# Mutations in an antibody Fv against a Cro/CI family transcriptional regulator

The target was a Cro/CI family transcriptional regulator from Hyphomicrobiales, possibly a single domain of the protein.

Target sequence: MLIMNTIKDLFEDLGGTGAVARIISVKHSAASEMRRRGSIPVKYWPAIIAEASARELSVDSDTLVAMHVSNAETAA

Starting Fv sequence: VH: EVQLVESGGGVVQPGRSLRLSCAASEFTFGLLGMHWVRQAPGKGLEWVALINYFGDQKYYADSVKGRFTISRDNSKNTLYLQMNSLRAEDTAVYYCARQTVLRSRSYLFEDVWGQGTTVTVSS VL: EIVMTQSPAFMSATPGDKVNISCKASQDIKIYVNWYQQKPGEAAIFIIQEASRLAPGISPRFSGSGYGTDFTLTINNIESEDAAYYFCLQDNDFPQTFGGGTKVEIK

This is the structural model for those sequences.
């Protein structure tokens, strides 16, 4: 899966909510809330970007910003 | 292939301190969290501590909180465990481990633990 | 902290048996339990993630199930090389916690 439009899509491509919790070292309820809100605090972005790169996914700060904007439109 | 090598174990008296190190032998830790896990002789596994990449999130088992400090130096690819006020019950083999992440796209799975370093706390 | 109660502490099996190892959590942890195998003198190896996801390279004779508080590792058609200690680990919450372990011997 190389095309991602939302934070939920990103979670699926990284292997689900449990995988994201492990990538950024938070408890699962925190990762679940980030997925639900479509918002990942910026301090976790470097770990997300590095893991996405290791999985050959195209994710950088610009794409993360776009996903946050896209998710807000969908959620609203 | 990632290899983790622990060092710093030894025999010490109760109340003394030791500092354990864990170094990657072939490449960087990456941006993943790192753990310490221990196993007392003839006993089960006990999770000890975890530190995230930036070192601003640290988590400890209740049995070591206040006595042990986890830290990392990313420029040296080294994880540390400072163990103060050691007790007999801290006697164990200490393993370092990189946070396990299942990578579904390529079925790659990296469960990386070191071989362990032995700490013995006795009079 | 979440307590993981593992049973039995010890079992003996005959090759070909189906064995079940139980792990019960003191709180709802949904699916966030992992299983490890440890042979004497070795570091543990990962076999199941998130209750039921088999790790790559692990025999499909191993399977996991459960949700909430009750979890089971199943070994179908057990073989002599499966003799080991088995541990569950919850990583739902910090501190992470292991079960007490189950020693499996093969006759």
């Amino acid at each position: 899966m190389l095309i991602m439009n939302t934070i939920k899509d990103l979670f699926e491509d990284l292997g689900g909510t449990g995988a994201v919790a492990r990538i950024i070292s938070v408890k699962h309820s925190a990762a679940s809330e980030m997925r639900r809100r479509g918002s990942i605090p910026v301090k976790y972005w470097p770990a997300i970007i590095a893991e996405a790169s290791a999985r050959e996914l195209s994710v950088d700060s610009d794409t993360l910003v776009a996903m946050h904007v896209s998710n807000a439109e969908t959620a609203a | 292939e990632v290899q983790l090598v622990e060092s710093g174990g030894g025999v010490v008296q109760p109340g003394r301190s030791l500092r354990l190190s864990c170094a990657a032998s072939e490449f960087t830790f990456g941006l993943l969290g790192m753990h310490w896990v221990r196993q007392a002789p003839g006993k089960g596994l006990e999770w000890v501590a975890l530190i995230n990449y930036f070192g601003d999130q640290k988590y400890y088992a209740d049995s070591v909180k206040g006595r042990f400090t986890i830290s990392r130096d990313n420029s040296k690819n080294t994880l540390y465990l400072q163990m103060n006020s050691l007790r007999a019950e801290d006697t164990a083999v200490y393993y370092c481990a990189r946070q396990t992440v299942l990578r579904s796209r390529s079925y790659l799975f990296e469960d990386v633990w070191g071989q362990g370093t032995t700490v013995t706390v006795s009079s | 902290e979440i307590v993981m109660t593992q049973s039995p502490a010890f079992m003996s099996a005959t090759p070909g048996d189906k064995v079940n190892i139980s792990c019960k959590a003191s709180q709802d942890i949904k699916i966030y339990v992992n299983w490890y195998q440890q042979k004497p003198g070795e570091a543990a190896i990962f076999i199941i993630q998130e209750a039921s996801r088999l790790a790559p390279g692990i025999s499909p004779r191993f399977s996991g199930s459960g949700y909430g508080t009750d979890f089971t590792l199943t070994i179908n058609n057990i073989e002599s090389e499966d003799a080991a200690y088995y541990f569950c680990l919850q990583d739902n919450d910090f501190p992470q916690t292991f079960g007490g372990g189950t020693k499996v011997e093969i006759k």

The site comprised helical residues G18, A19, R22–I24, H28, K43, Y44, P46, A47, A50, E51, A54 and R55, and loop residues G15, S25–K27 and E56. Binder residues are marked HC (heavy chain) or LC (light chain), and unmarked residues belong to the target. Numbering is sequential along each chain.

All structures and binding effects were computational predictions, not experimental measurements. Each candidate was made from, and compared with, the best design so far, called the parent.

1. HC S104L/LC F94W ranked level with the parent, the starting Fv, and was not kept. LC F94 had packed against the S25–K27 loop, and tryptophan retained V26 and K27, while HC L104 lost the serine's marginal contact with R55. New interactions, including a salt bridge from LC D93 to K27, may have offset losses such as the hydrogen bond from HC Y59 to the S25 backbone.

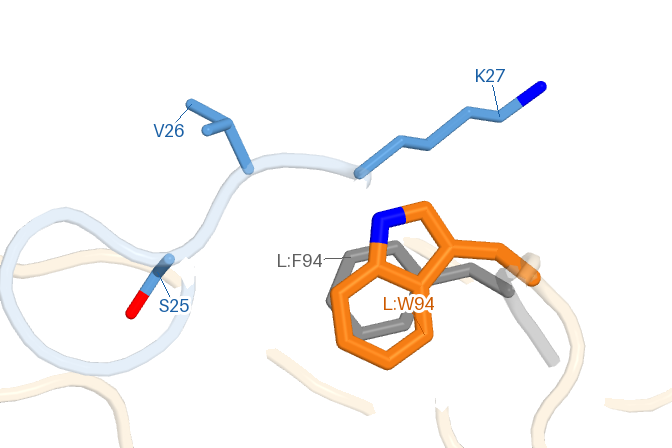
LC F94W beside S25, V26 and K27, with the old side chain gray, the new one orange and target residues blue. In every panel, a dashed line is a polar contact in that particular model; some don't hold up in repeat predictions, and the text doesn't count them.

2. HC V101E/LC F94M also performed on a par with the parent and was set aside. In CDR-H3, HC V101 had packed against I23 and E51, whereas the glutamate lay against A19 and paired with R22. LC M94 only grazed V26 and K27, and HC R103 lost its salt bridge to E51. The added charge pair brought no net gain in this combination.

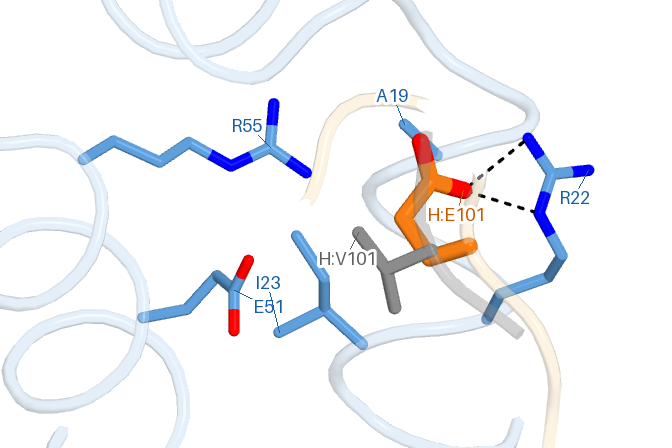
HC V101E with A19, R22, I23, E51 and R55.

3. HC L31S/LC D91S underperformed in silico, and no reliable binding mode was found. In the parent, HC L31 of CDR-H1 covered A47 and A50, while LC D91 of CDR-L3 formed a salt bridge with R22 and a backbone hydrogen bond to H28. Serine offers neither the nonpolar bulk nor the charge, so either mutation could have been responsible.

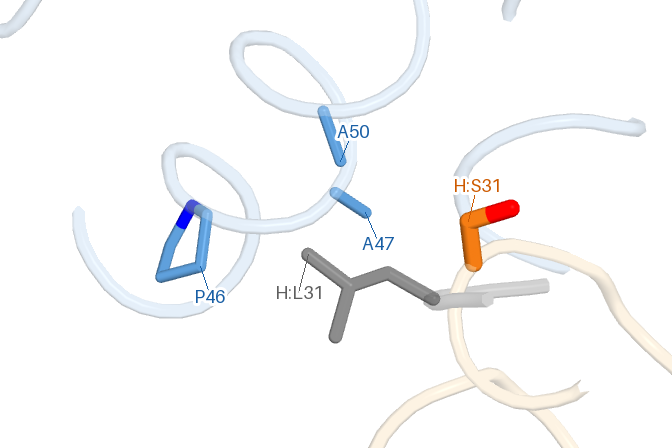
HC L31S with P46, A47 and A50.

4. HC Q57L/F109D outperformed the parent by a wide margin in silico and replaced it. In CDR-H2, HC Q57 had packed against Y44, and the leucine lightly touched I24, S25, V26 and Y44. HC 109, in CDR-H3, had no stable target contact before or after. Leucine may suit this largely nonpolar patch, but such light contacts did not explain so large a gain.

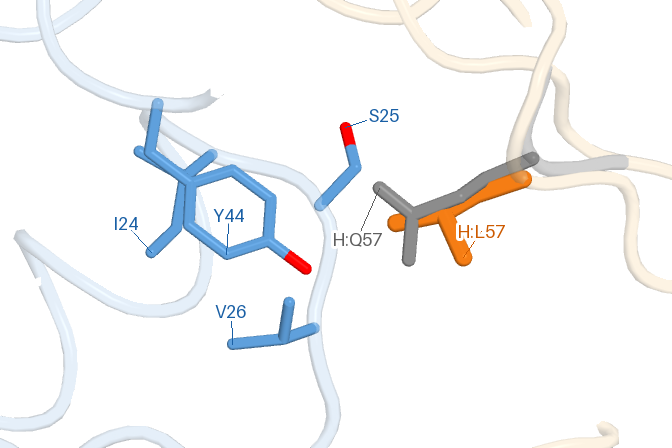
HC Q57L with I24, S25, V26 and Y44.

5. HC L50F/F54S ranked far lower, and the complex could not be modelled with confidence. HC L50 had lain at the edge of S25, and HC F54 had rested on P46. Aromatic rings pack well against proline, an interaction serine cannot supply. The larger residue at HC 50 may also have crowded its surroundings.

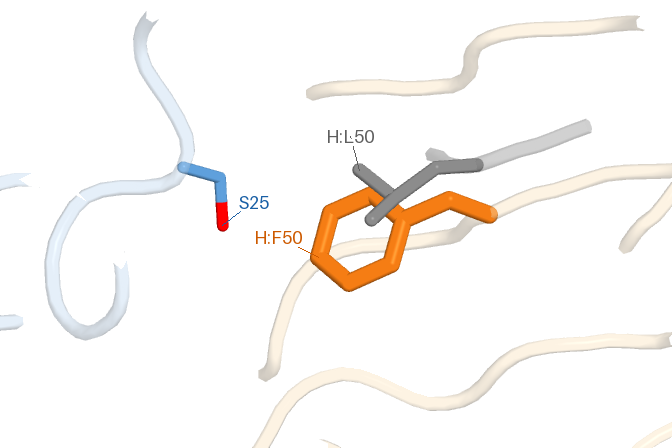
HC L50F near S25.

6. HC V101W/LC E50F underperformed heavily in silico, leaving the placement of the Fv uncertain. HC V101 had packed against I23, while LC E50 of CDR-L2 had both lain along R22 and formed a salt bridge with it. Phenylalanine removed that charge pairing, and tryptophan may have been too bulky for the space beside I23.

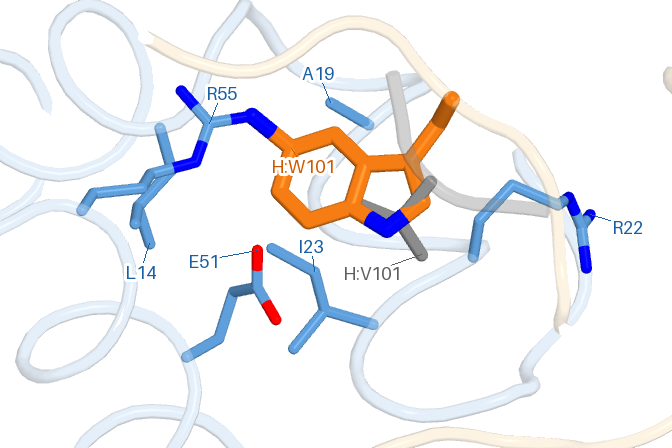
HC V101W with L14, A19, R22, I23, E51 and R55.

7. HC D111T/LC N92D ranked higher and became the parent. HC 111 made no lasting target contact in either form. LC D92 kept the asparagine's backbone-to-backbone hydrogen bond with H28, and HC R103 gained packing against A54. An extra acid near K27 and H28 may have been favorable, although no new salt bridge appeared and the two mutations were not separated.

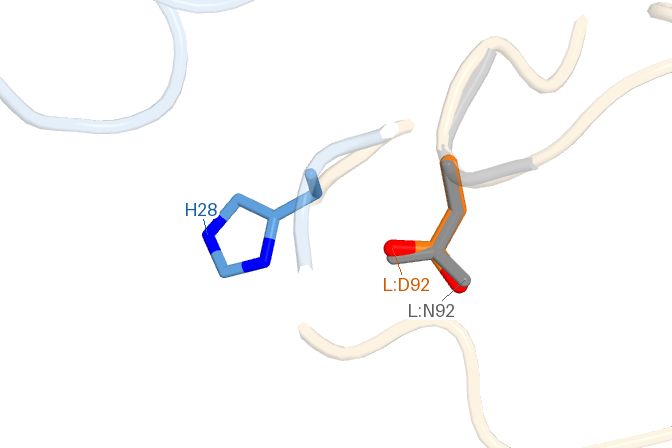
LC N92D beside H28.

8. LC D91N/D93A ranked far below the parent and gave no dependable model of the complex. LC D91 had paired with R22, and LC D93 had packed against K27. Asparagine keeps roughly the shape of aspartate without its charge, so the result suggested that this basic part of the site favors an acidic CDR-L3.

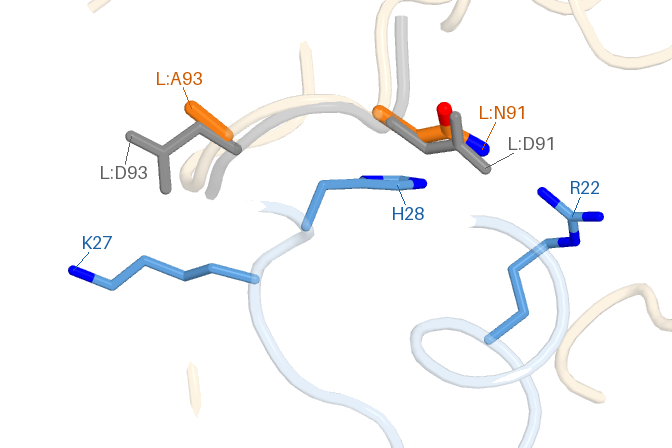
LC D91N/D93A with R22, K27 and H28.

9. HC G33N/LC D92P strongly underperformed in silico, with no well-defined binding mode. HC G33 had sat just within reach of S25, where a side chain might not fit. Proline lacks an amide hydrogen and restricts the main chain, so it could have disrupted the backbone bond between LC 92 and H28.

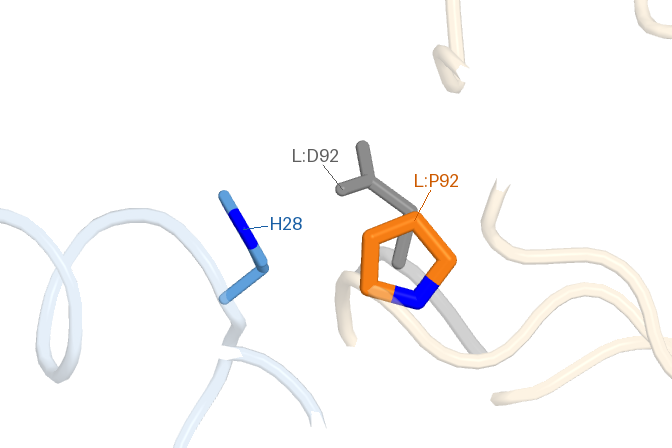
LC D92P beside H28, with the variant laid onto the parent's pose.

10. HC F54Y/L57F ranked lower than the parent. HC Y54 kept the P46 contact and added K43, but HC F57 lost the packing that leucine had by now established against Y44. The hydrogen bond from HC Y59 to S25 also disappeared. The larger side chains may have fitted poorly in this stretch of CDR-H2.

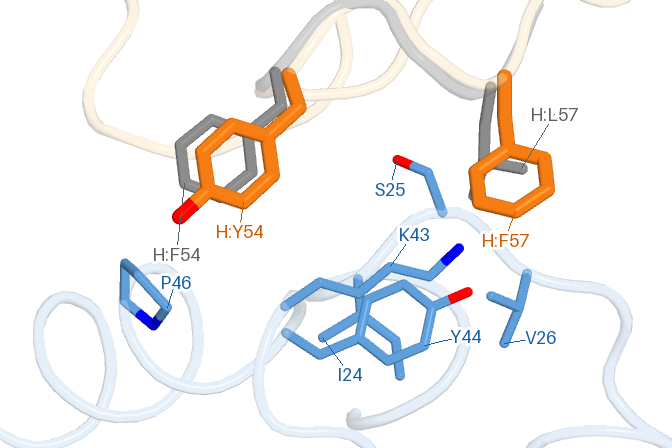
HC F54Y/L57F with I24, S25, V26, K43, Y44 and P46.

11. HC Y59R/LC F94D ranked much lower. HC R59 only skimmed the S25–K27 loop, without the tyrosine's hydrogen bond to the S25 backbone. LC D94 gave up the packing on V26 and scarcely reached K27. Although LC D93 gained a salt bridge to K27, LC Y32 and LC D92 lost their hydrogen bonds to H28. Charged side chains appeared to be poor substitutes for the aromatic pair facing this loop.

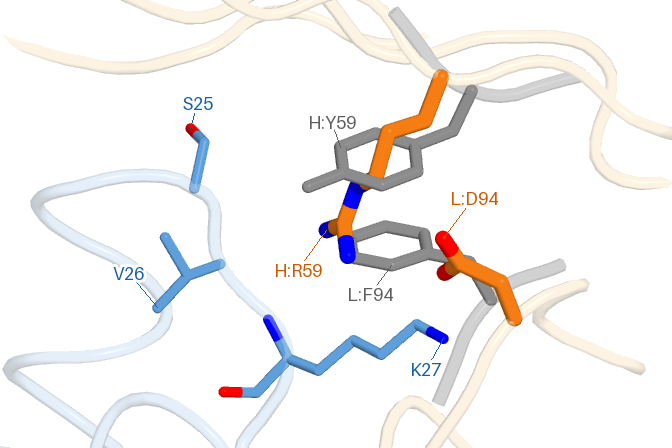
HC Y59R/LC F94D with S25, V26 and K27.

12. HC Y59D/LC E50D underperformed by a large margin in silico. HC D59 made no persistent contact, so the tyrosine's bond to S25 was again lost. LC D50 preserved the salt bridge to R22 but, being shorter, no longer packed against it. HC F54 also left P46. New backbone hydrogen bonds from HC G33 to S25 and LC D91 to H28 evidently did not compensate.

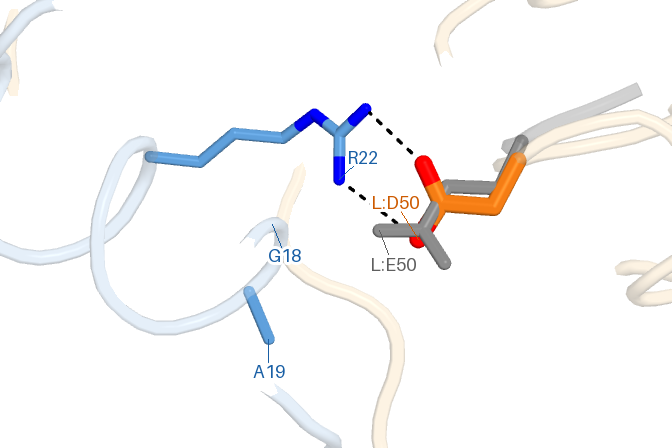
LC E50D with G18, A19 and R22.

13. HC L32S/LC D91Y ranked far lower and could not be placed reliably on the target. HC L32 had only brushed I23 and E51, whereas LC D91 had paired with R22. Serine, asparagine and tyrosine at LC 91 had now all accompanied an uncertain complex. This pointed to a need for the charge, although each came with a second mutation.

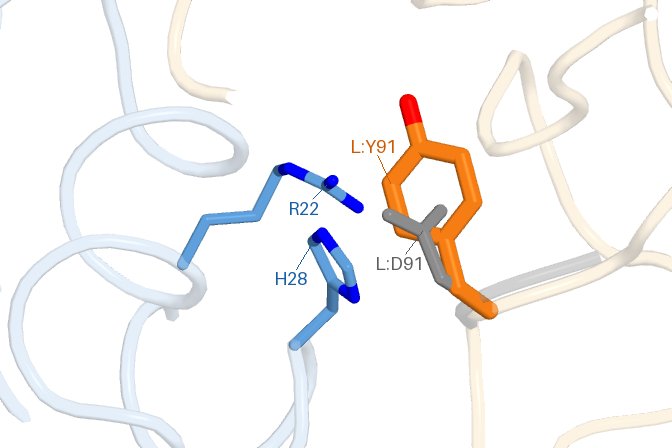
LC D91Y with R22 and H28.

14. LC Y32W/E50F fell far below the parent in the ranking. In CDR-L1, LC Y32 had packed against G18 and H28 and hydrogen-bonded to H28, while the tryptophan shifted to G18, A19 and R22. LC F50 lost the salt bridge and hardly met R22, which also lost its contact with framework residue LC Q49. The HC Y59 bond to S25 was lost too. Aromatic packing around R22 apparently could not replace the polar interactions.

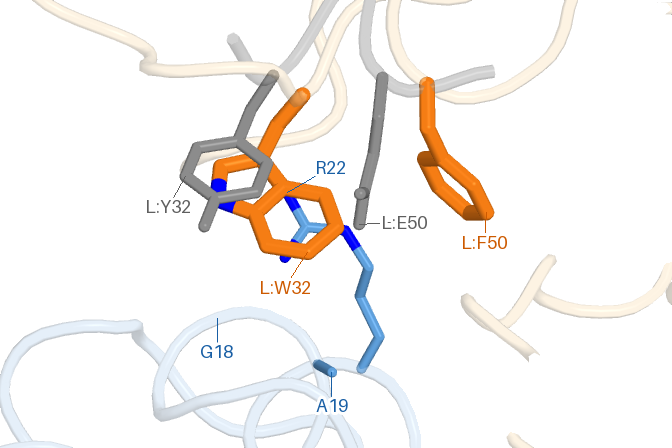
LC Y32W/E50F with G18, A19 and R22, the parent being laid onto the new pose.

15. HC S106K/LC K30I outperformed the parent in silico and was carried forward. HC S106 had made no regular contact, and the lysine just reached E56. LC I30 lost the lysine's slight contact with H28, and HC V101 no longer packed against I23. The contacts did not account for the gain, though adding positive charge near E56 and removing it near H28 may have improved electrostatic complementarity.

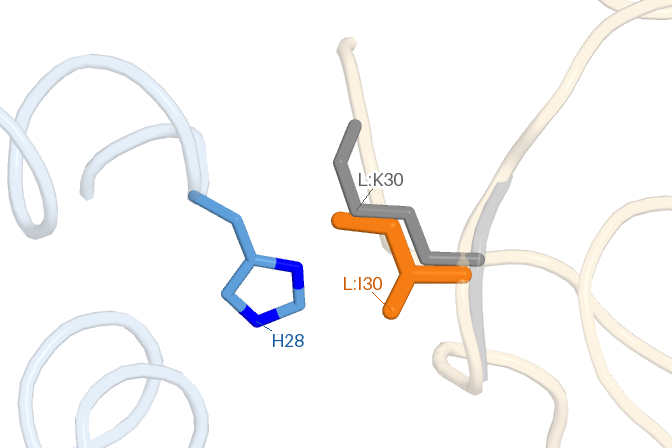
LC K30I near H28.

16. HC Q99E/LC Y32F underperformed in silico. HC E99 packed against R22 as the glutamine had, without forming a salt bridge, and LC F32 still covered G18 and H28. HC V101 regained I23, while HC R103 lost A54. These modest changes left the cause unclear, although an unpaired charge or the missing hydroxyl could have carried a cost.

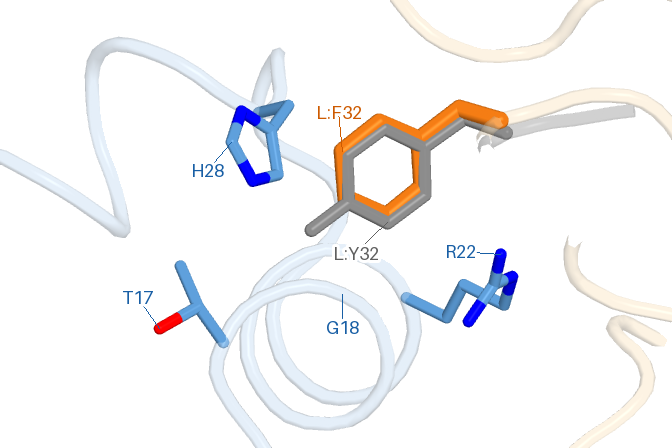
LC Y32F with T17, G18, R22 and H28.

17. HC F29T/L31I ranked far lower. HC F29 had packed against A54, and HC L31 against P46, A47 and A50. The replacements made only glancing contacts, with A54 and E51 respectively. CDR-H3 gained interactions with R22 and S25, but the salt bridge from HC D56 to K43 was lost. The β-branched side chains probably fitted this alanine-rich helix less well, allowing the Fv to shift.

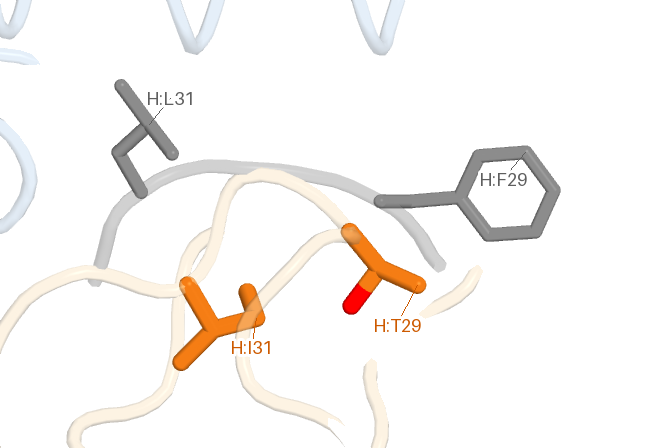
HC F29T/L31I, with the parent laid onto the new pose and no target residue close enough to be drawn.

18. HC L57Q/LC D92N, which restored the starting residue at both positions, ranked lower. HC Q57 hydrogen-bonded to the S25 backbone instead of packing against Y44. LC N92 kept the backbone bond to H28, but HC R103 lost A54. This suggested that at least one of the two earlier mutations had helped, without showing which.

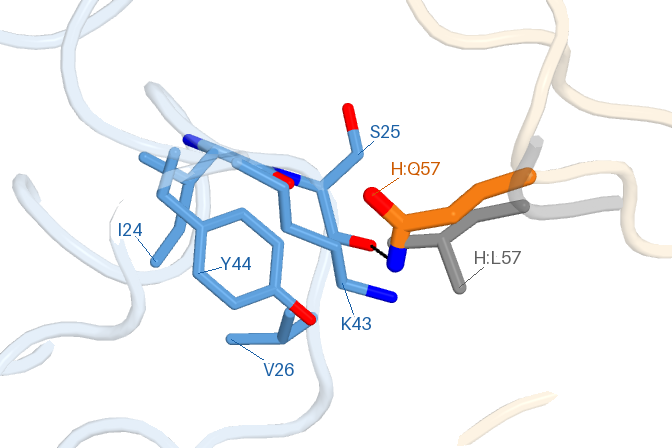
HC L57Q with I24, S25, V26, K43 and Y44.

Candidate 15 was the best design overall, carrying HC Q57L/S106K/F109D/D111T and LC K30I/N92D. It ranked far higher than the starting Fv, and its interface was predicted with confidence.

Final Fv sequence: VH: EVQLVESGGGVVQPGRSLRLSCAASEFTFGLLGMHWVRQAPGKGLEWVALINYFGDLKYYADSVKGRFTISRDNSKNTLYLQMNSLRAEDTAVYYCARQTVLRSRKYLDETVWGQGTTVTVSS VL: EIVMTQSPAFMSATPGDKVNISCKASQDIIIYVNWYQQKPGEAAIFIIQEASRLAPGISPRFSGSGYGTDFTLTINNIESEDAAYYFCLQDDDFPQTFGGGTKVEIK

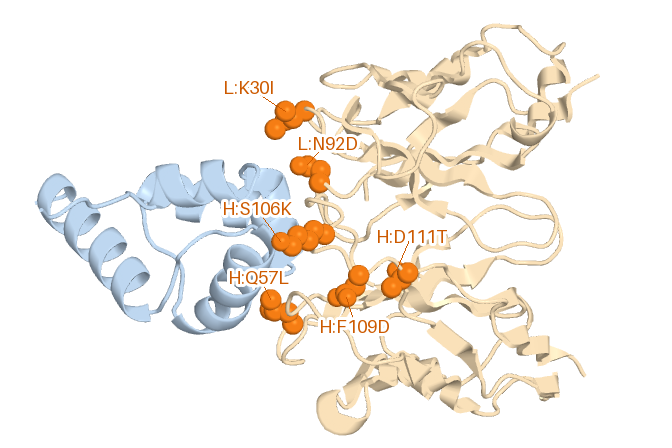
The final complex, with the target pale blue, the binder pale orange and side chains that differ from the start as orange spheres.

Because mutations were made in pairs, preferences at single positions remained inferences. At the basic end of the site, the predictions favored acids at LC E50 and LC D91 to pair with R22, flanked by LC Q49 and HC Q99. They also favored LC Y32 over G18 and H28, an acidic LC D92 with its backbone bonded to H28, and LC D93 against K27. The S25–K27 loop suited HC Y59 for hydrogen bonding and a large nonpolar residue at LC 94, where tryptophan and methionine appeared tolerated.

Along the helix from K43 to R55, the predictions favored nonpolar packing by HC L57 on Y44, HC F54 on P46, HC L31 on P46, A47 and A50, and HC F29 on A54. Polar contacts bordered this patch: HC D56 paired with K43, HC R103 paired with E51 despite the nearby like charge of R55, the HC L102 backbone bonded to R55, and HC Y107 bonded to E56.

The predictions disfavored neutralizing the acids at R22, putting charges at HC 59 or LC 94, placing proline at LC 92, and shortening or β-branching the nonpolar CDR-H1 side chains. They favored keeping these central contacts intact and varying the positions around them.